Interviewer: The binder covers a helical stretch and the neighbouring strand of a stress-response A/B barrel domain-containing protein from Sporothrix.

The target sequence is: MTITHVVLLQFKDSADAEGLKAGLEQFLNLTQTCVHPTTQKPYVLSMQGGKDTSIEHFQNGHTHAFVAEFATVEDLEYYVKEDPVHQAFLRDTFPLVEKITTMNFESGKL

The starting binder, a nanobody, is: EVQLVESGGGLVQAGGSLRLSCVASGIILGGRYLAWYRQPPGNERDWVATIHDELIIYADSVKGRFTVSRDNAKNTLYLQMNSLEPEDTATYYCWDMNDAIWGQGTLVTVSS

In silico complex, binder last:
Amino acid sequence: MTITHVVLLQFKDSADAEGLKAGLEQFLNLTQTCVHPTTQKPYVLSMQGGKDTSIEHFQNGHTHAFVAEFATVEDLEYYVKEDPVHQAFLRDTFPLVEKITTMNFESGKL
Amino acid sequence: EVQLVESGGGLVQAGGSLRLSCVASGIILGGRYLAWYRQPPGNERDWVATIHDELIIYADSVKGRFTVSRDNAKNTLYLQMNSLEPEDTATYYCWDMNDAIWGQGTLVTVSS
């Protein structure tokens, strides 16, 4: 049973395109750089994401989406609340963000 | 209509402290991504901090001096500013990152 963590982001029009791209590549790389505090091994199972290519025009201004997976709720909570690598990424990213939406779910639980 | 209203700005001497408030109406602040920004005179708005539930991330320039908190019963976001420096002079804004809503701002002036 895995927990899926979805993040939708709207970046500011003023955000530097090359700096943003580099930061988002770092976001995708969190699967390697975020490590569990007790095992010191990677615990973010996957990270997929990219720029919106929707054609329905219901993205509500969001420009990018990212989807991560975690083995347990505890790992997701550590990622969100405590992981220093994730927090450093957030510190570099939040200045560029206009809007953020997040959602968590377990696949198949309706 | 959603509104964010900042208050608590004023004139303070360097080394002093000030607490800013941001009162929300039309939304409940709990569970939201909320930020403080500041706009120094003649400059663009700079990110100060973001809070979401227990997560609080600060800009390096204010870490250790500024503290963000939230009082859900009062639907209010706070910014406690300590060890103020003249470069902290700015109009301070709160911002709802979920709906991209700005407050009107409150001016903080730090004299040397």
């Amino acid at each position: 049973m895995t927990i899926t963590h979805v993040v939708l982001l709207q970046f500011k029009d003023s955000a530097d395109a090359e700096g943003l791209k580099a930061g988002l590549e770092q976001f995708l790389n969190l699967t390697q750089t975020c490590v569990h505090p007790t095992t010191q091994k990677p615990y973010v199972l996957s990270m997929q994401g990219g720029k919106d290519t929707s054609i329905e025009h219901f993205q509500n201004g969001h420009t990018h989406a990212f989807v991560a997976e975690f083995a347990t709720v505890e790992d997701l909570e550590y990622y969100v609340k405590e992981d220093p690598v994730h927090q450093a990424f957030l510190r570099d990213t939040f200045p560029l963000v206009e809007k953020i939406t997040t959602m968590n779910f377990e696949s198949g639980k309706l | 209509e959603v509104q964010l209203v900042e208050s608590g700005g004023g004139l303070v001497q360097a080394g002093g402290s000030l607490r800013l408030s941001c009162v929300a109406s039309g939304i409940i602040l709990g569970g939201r991504y909320l930020a403080w920004y500041r706009q120094p005179p003649g400059n663009e708005r700079d990110w100060v901090a973001t809070i979401h539930d227990e997560l609080i991330i600060y800009a390096d320039s204010v870490k250790g001096r500024f503290t963000v908190s939230r009082d859900n019963a009062k639907n209010t976001l706070y910014l406690q500013m300590n060890s103020l420096e003249p470069e902290d002079t700015a109009t301070y804004y709160c911002w709802d990152m979920n709906d991209a809503i700005w407050g009107q701002g409150t001016l903080v002036t730090v004299s040397s």

How do they meet?

Designer: Every structure and binding effect here is computed, not measured. Numbering is sequential along each chain, with no antibody scheme. Binder Tyr33, Trp47, Thr50, Ile57 and Met97 surround target Phe94 on the helix, while the binder's CDR3 loop meets the strand around target Glu98 and Ile100.

Interviewer: Each step modifies the parent sequence, the best design so far. What does Y33F do in CDR1?

Designer: Computed binding goes up, and Phe33 is kept. Both rings rest on target Phe94, Ile100 and Thr102, although binder Ile57 loses contact with target Leu90. Removing the hydroxyl may avoid burying a polar group without a partner.

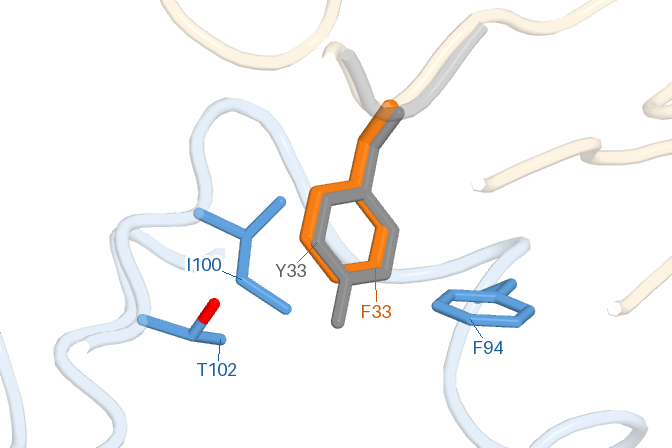
Y33F beside target Phe94, Ile100 and Thr102, with the old side chain gray, the new one orange and target residues blue. Dashes in these pictures mark polar contacts in a single prediction; some don't hold up in repeat predictions, and the text doesn't count them.

Interviewer: What about N98F, in CDR3?

Designer: Predicted affinity is far lower, so Asn98 stays. The asparagine hydrogen-bonds to the backbone of target Ile100, which a phenyl ring cannot do. The variant has no reliable modelled placement, so that explanation is tentative.

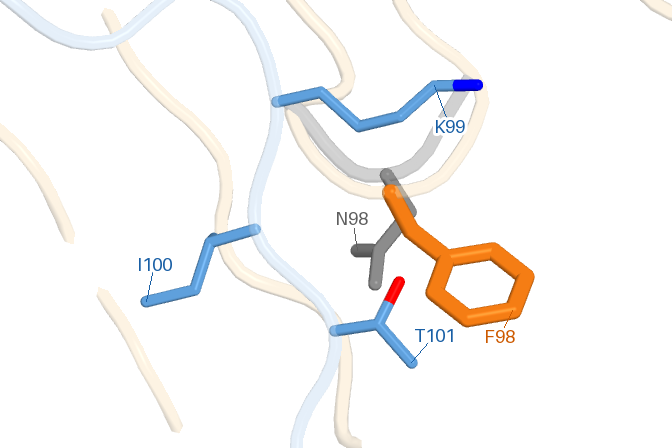
N98F beside target Lys99, Ile100 and Thr101.

Interviewer: And T50Y+I57H+A100K, across CDR2 and CDR3?

Designer: The predicted effect is strongly negative, and all three are dropped. In the parent sequence, Thr50 and Ile57 lie against target Phe94, and Ala100 grazes target Glu98. Added bulk or polarity might disrupt the fit, but the new complex is uncertain and no single substitution can be blamed.

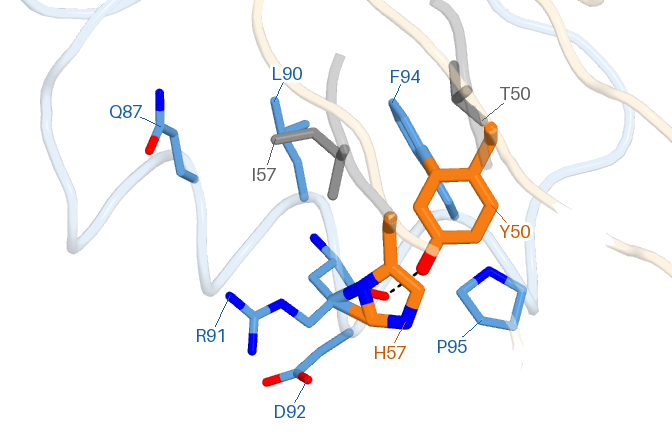
T50Y+I57H near target Gln87, Leu90, Arg91 and Phe94.

Interviewer: How does F33W+Y58D+W95R fare, with one substitution in each CDR?

Designer: It is predicted to bind better and becomes the parent sequence. Binder Trp33 keeps the old ring's contacts and adds a hydrogen bond to target Thr102. Binder Asp58 makes a backbone hydrogen bond to target Arg91, which tyrosine only brushes. Binder Arg95 lies against target Glu98 as tryptophan does, but adds a salt bridge and a hydrogen bond to its backbone.

Elsewhere, binder Met97 trades packing against target Phe94 and Ile100 for Glu98, and binder Tyr37 loses a hydrogen bond to target Lys12. The new polar bonds plausibly help, though this step cannot divide the credit.

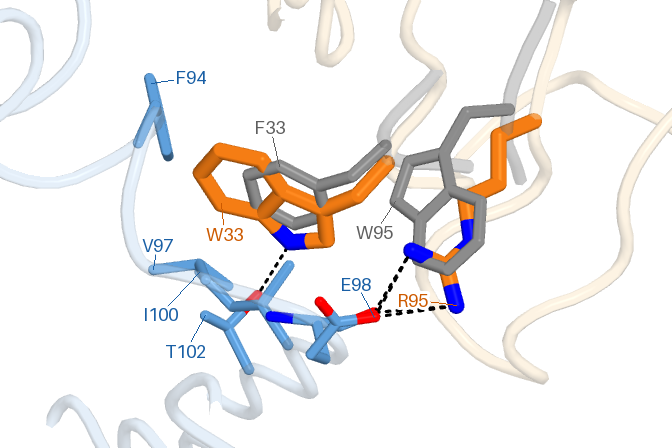
F33W+W95R with target Phe94, Glu98, Ile100 and Thr102.

Interviewer: What follows from D58E?

Designer: Predicted affinity is essentially unchanged, and Asp58 remains. The longer glutamate keeps the charge but loses the backbone hydrogen bond to target Arg91, suggesting that this bond contributes little.

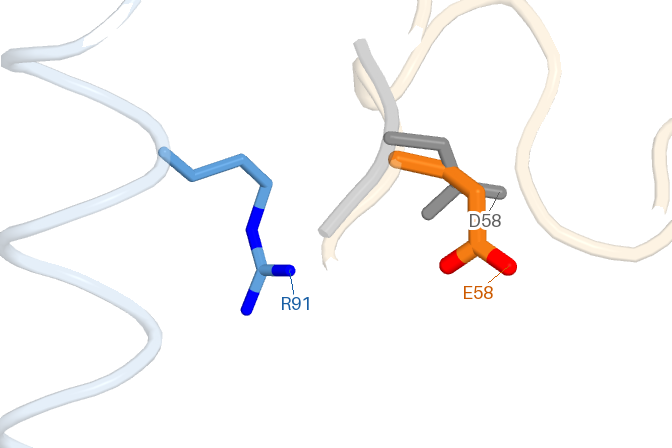
D58E beside target Arg91.

Interviewer: And I56V, also in CDR2?

Designer: The predicted effect is positive, so Val56 is carried forward. Neither isoleucine nor the smaller valine touches the target consistently, so the contacts leave this gain unexplained.

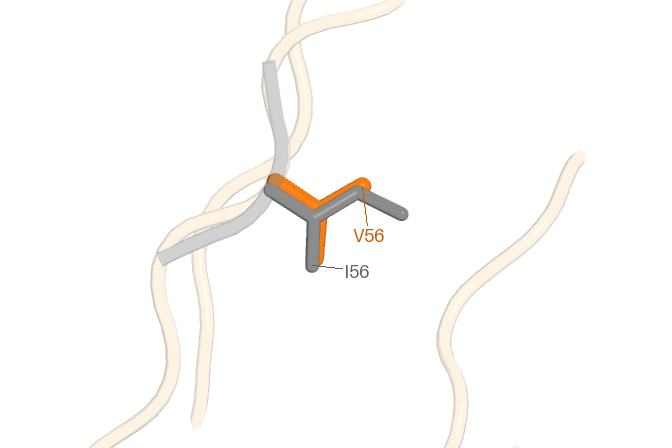
I56V, with no target residue near enough to show.

Interviewer: What happens with I28T+I57V+D58Y?

Designer: Computed binding stays about level, and the parent sequence stands. Binder position 28, in CDR1, has no lasting contact either way. Binder Val57 loses target Gln87 but keeps Leu90, Arg91 and Phe94, while binder Tyr58 gives up the backbone hydrogen bond. Binder Leu55 gains target Leu90, and binder Lys63 no longer sits near the like charge of target Arg91, so gains and losses may cancel.

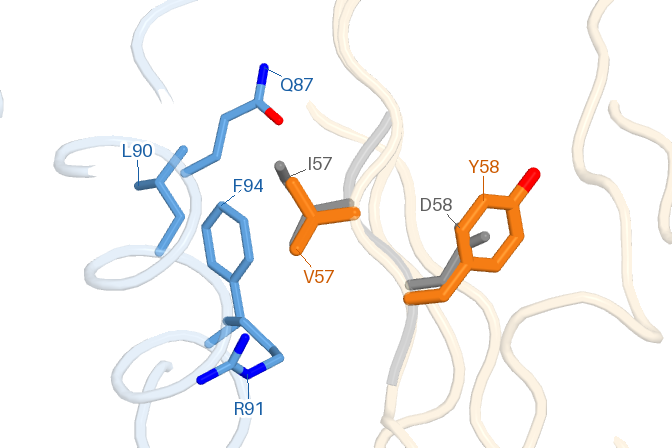
I57V+D58Y with target Gln87, Leu90, Arg91 and Phe94.

Interviewer: Suppose position 33 returns to phenylalanine, with W33F?

Designer: That design is predicted to bind worse, so Trp33 stays. Phenylalanine still meets target Ile100 and Thr102 but loses Phe94 and the hydrogen bond to Thr102. A salt bridge that the parent sequence now makes, from Glu54 to target Lys81, also disappears. Tryptophan's larger ring and NH donor appear to suit this site.

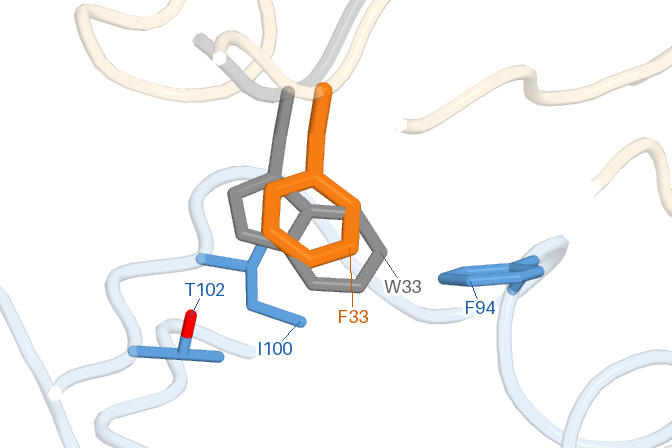
W33F beside target Phe94, Ile100 and Thr102.

Interviewer: What does N98G do?

Designer: Computed binding goes down, and glycine is not kept. By now binder Asn98 only skims target Lys99, Ile100 and Thr101, and glycine skims the first two. Binder Trp33, however, leaves target Ile100 and Thr102 for Val80 and Leu90. A more flexible CDR3 may loosen the hold on the strand.

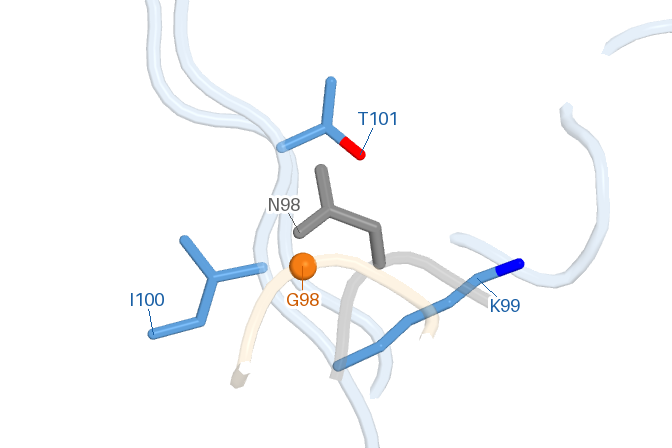
N98G near target Lys99, Ile100 and Thr101.

Interviewer: And the reversion R95W?

Designer: Predicted affinity is much lower, so Arg95 is retained. Tryptophan loses the salt bridge to target Glu98 and scarcely reaches that residue. The binder shifts, and its Trp33 comes off target Ile100 and Thr102. This single substitution suggests that the charge pair helps position the whole nanobody.

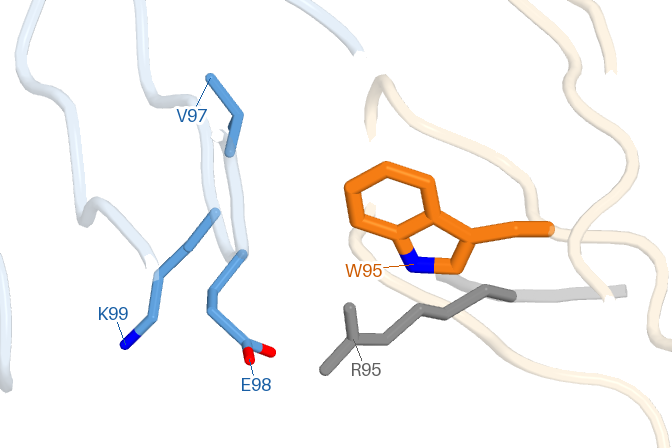
R95W with target Val97, Glu98 and Lys99.

Interviewer: How about I57L, in CDR2?

Designer: Computed binding goes down sharply, and Ile57 stays. Leucine keeps target Gln87 and Leu90 but loses Arg91 and Phe94. Size is unchanged, so shape probably matters: isoleucine and valine both branch next to the backbone, and both reach those two residues.

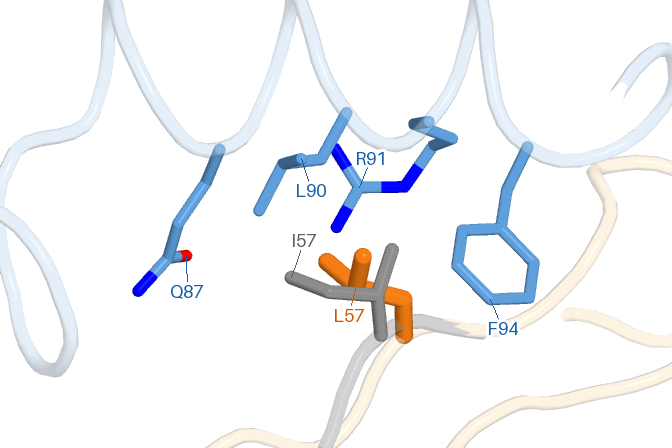
I57L beside target Gln87, Leu90, Arg91 and Phe94.

Interviewer: What comes of N98V?

Designer: The predicted effect is negative, and valine is discarded. It lightly touches target Lys99 and Ile100 but no longer Thr101, and binder Glu54 loses its salt bridge to target Lys81. A branched, nonpolar residue may suit this loop less than an amide does.

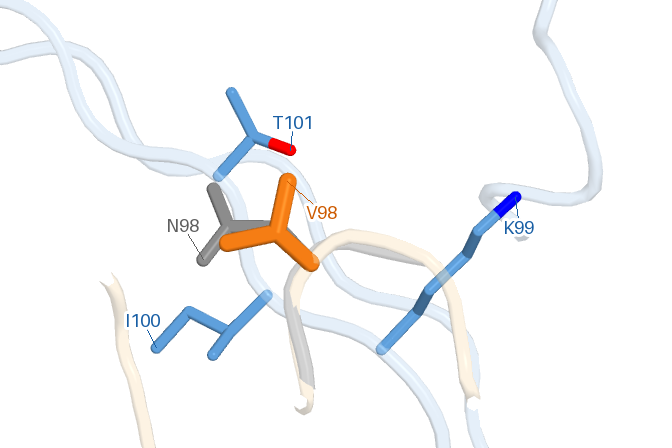
N98V near target Lys99, Ile100 and Thr101.

Interviewer: And A100Y, further along CDR3?

Designer: It is predicted to bind far worse, so Ala100 remains. Alanine just grazes target Glu98 and Lys99, whereas tyrosine presses against Glu98, and binder Met97 loses its own contact there. The ring may crowd a site its neighbours already serve.

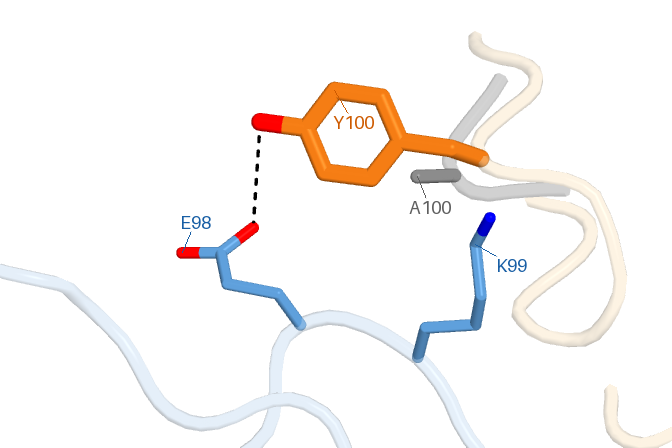
A100Y beside target Glu98 and Lys99.

Interviewer: What about W33M+M97A+A100R?

Designer: Predicted affinity is far lower, and none is adopted. The step removes the ring that meets target Phe94, Ile100 and Thr102, trims the methionine lying against target Val97 and Glu98, and enlarges binder position 100. Any of these could matter, but the binder cannot be placed reliably enough to read new contacts.

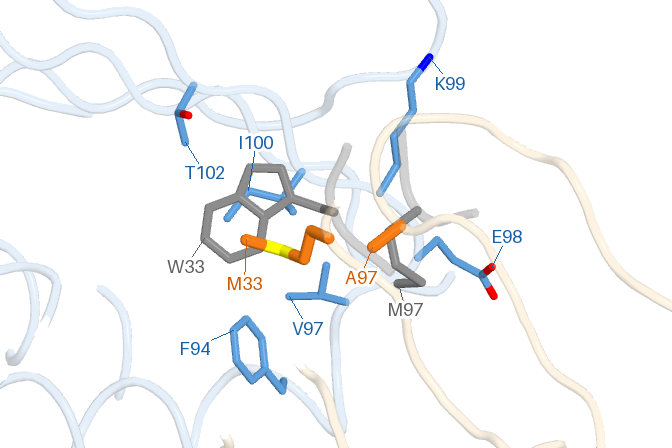
W33M+M97A with target Phe94, Val97, Glu98, Ile100 and Thr102.

Interviewer: How does I28T+E54D+R95W compare?

Designer: The predicted effect is strongly negative, leaving the parent sequence in place. Binder position 28 still makes no stable contact. The shorter Asp54 in CDR2 loses the salt bridge to target Lys81, and binder Trp95 touches target Glu98 without pairing its charge. The binder shifts, and its Trp33 leaves the strand. This resembles R95W alone, so the cost of the other substitutions is unclear.

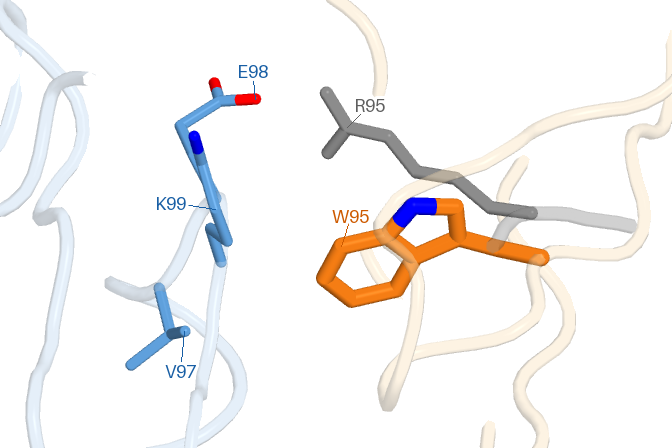
R95W beside target Val97, Glu98 and Lys99.

Interviewer: What does N98T give?

Designer: Computed binding goes down steeply, so threonine is rejected. It makes the same faint contacts as asparagine with target Lys99, Ile100 and Thr101, while binder Met97 loses its packing against target Glu98. Branching may disturb the loop, but the contacts hardly explain so large a drop.

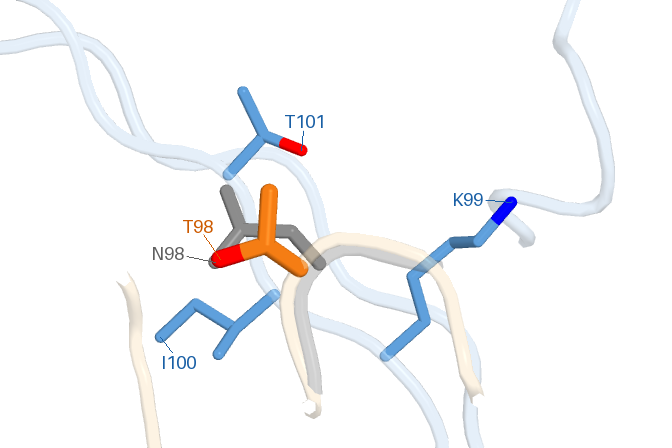
N98T near target Lys99, Ile100 and Thr101.

Interviewer: And N98D?

Designer: Predicted affinity is lower, and Asn98 stays. Aspartate has nearly the same shape with a negative charge, and it brushes the same three target residues, so the contacts offer no explanation.

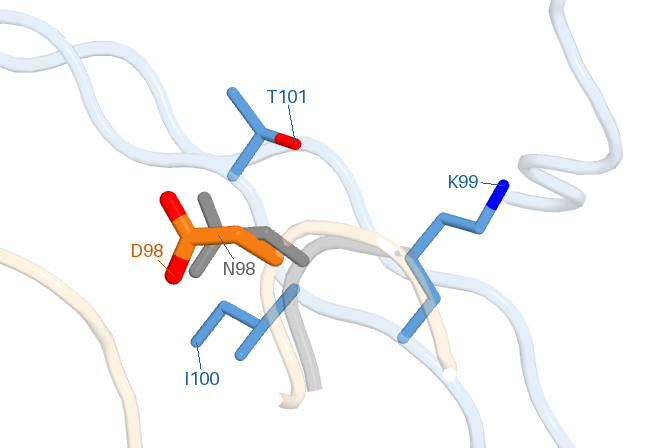
N98D beside target Lys99, Ile100 and Thr101.

Interviewer: Which design is best overall?

Designer: The one carrying Y33W+I56V+Y58D+W95R. It is predicted to bind far better than the starting nanobody, with a confidently modelled interface.

Its sequence is: EVQLVESGGGLVQAGGSLRLSCVASGIILGGRWLAWYRQPPGNERDWVATIHDELVIDADSVKGRFTVSRDNAKNTLYLQMNSLEPEDTATYYCRDMNDAIWGQGTLVTVSS

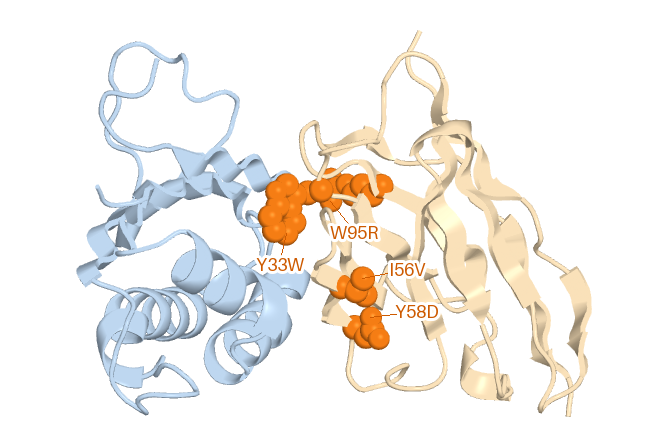
The final complex, with the target pale blue, the binder pale orange and side chains that differ from the start as orange spheres.

Interviewer: So what does this target want from a binder?

Designer: The predictions favor close packing around target Phe94, supported by polar bonds to the strand. Binder position 33 does best with tryptophan, which spans helix and strand and hydrogen-bonds to target Thr102. Position 57 suits a hydrophobic side chain branched near the backbone, and position 95 an arginine paired with target Glu98. Valine is favored at 56 for unclear reasons, while 58 appears tolerant.

Binder Trp47 and Thr50 complete the packing, and binder Met97 bonds backbone to backbone with target Ile100. Binder Glu54 and Asp60 pair with target Lys81 and Arg91, respectively. None of these five is varied alone, so their individual importance is uncertain.

The predictions favor keeping binder Asn98 over phenylalanine, glycine, valine, threonine or aspartate, despite its light contacts. They also favor avoiding leucine at 57, tryptophan at 95 and bulk at 100.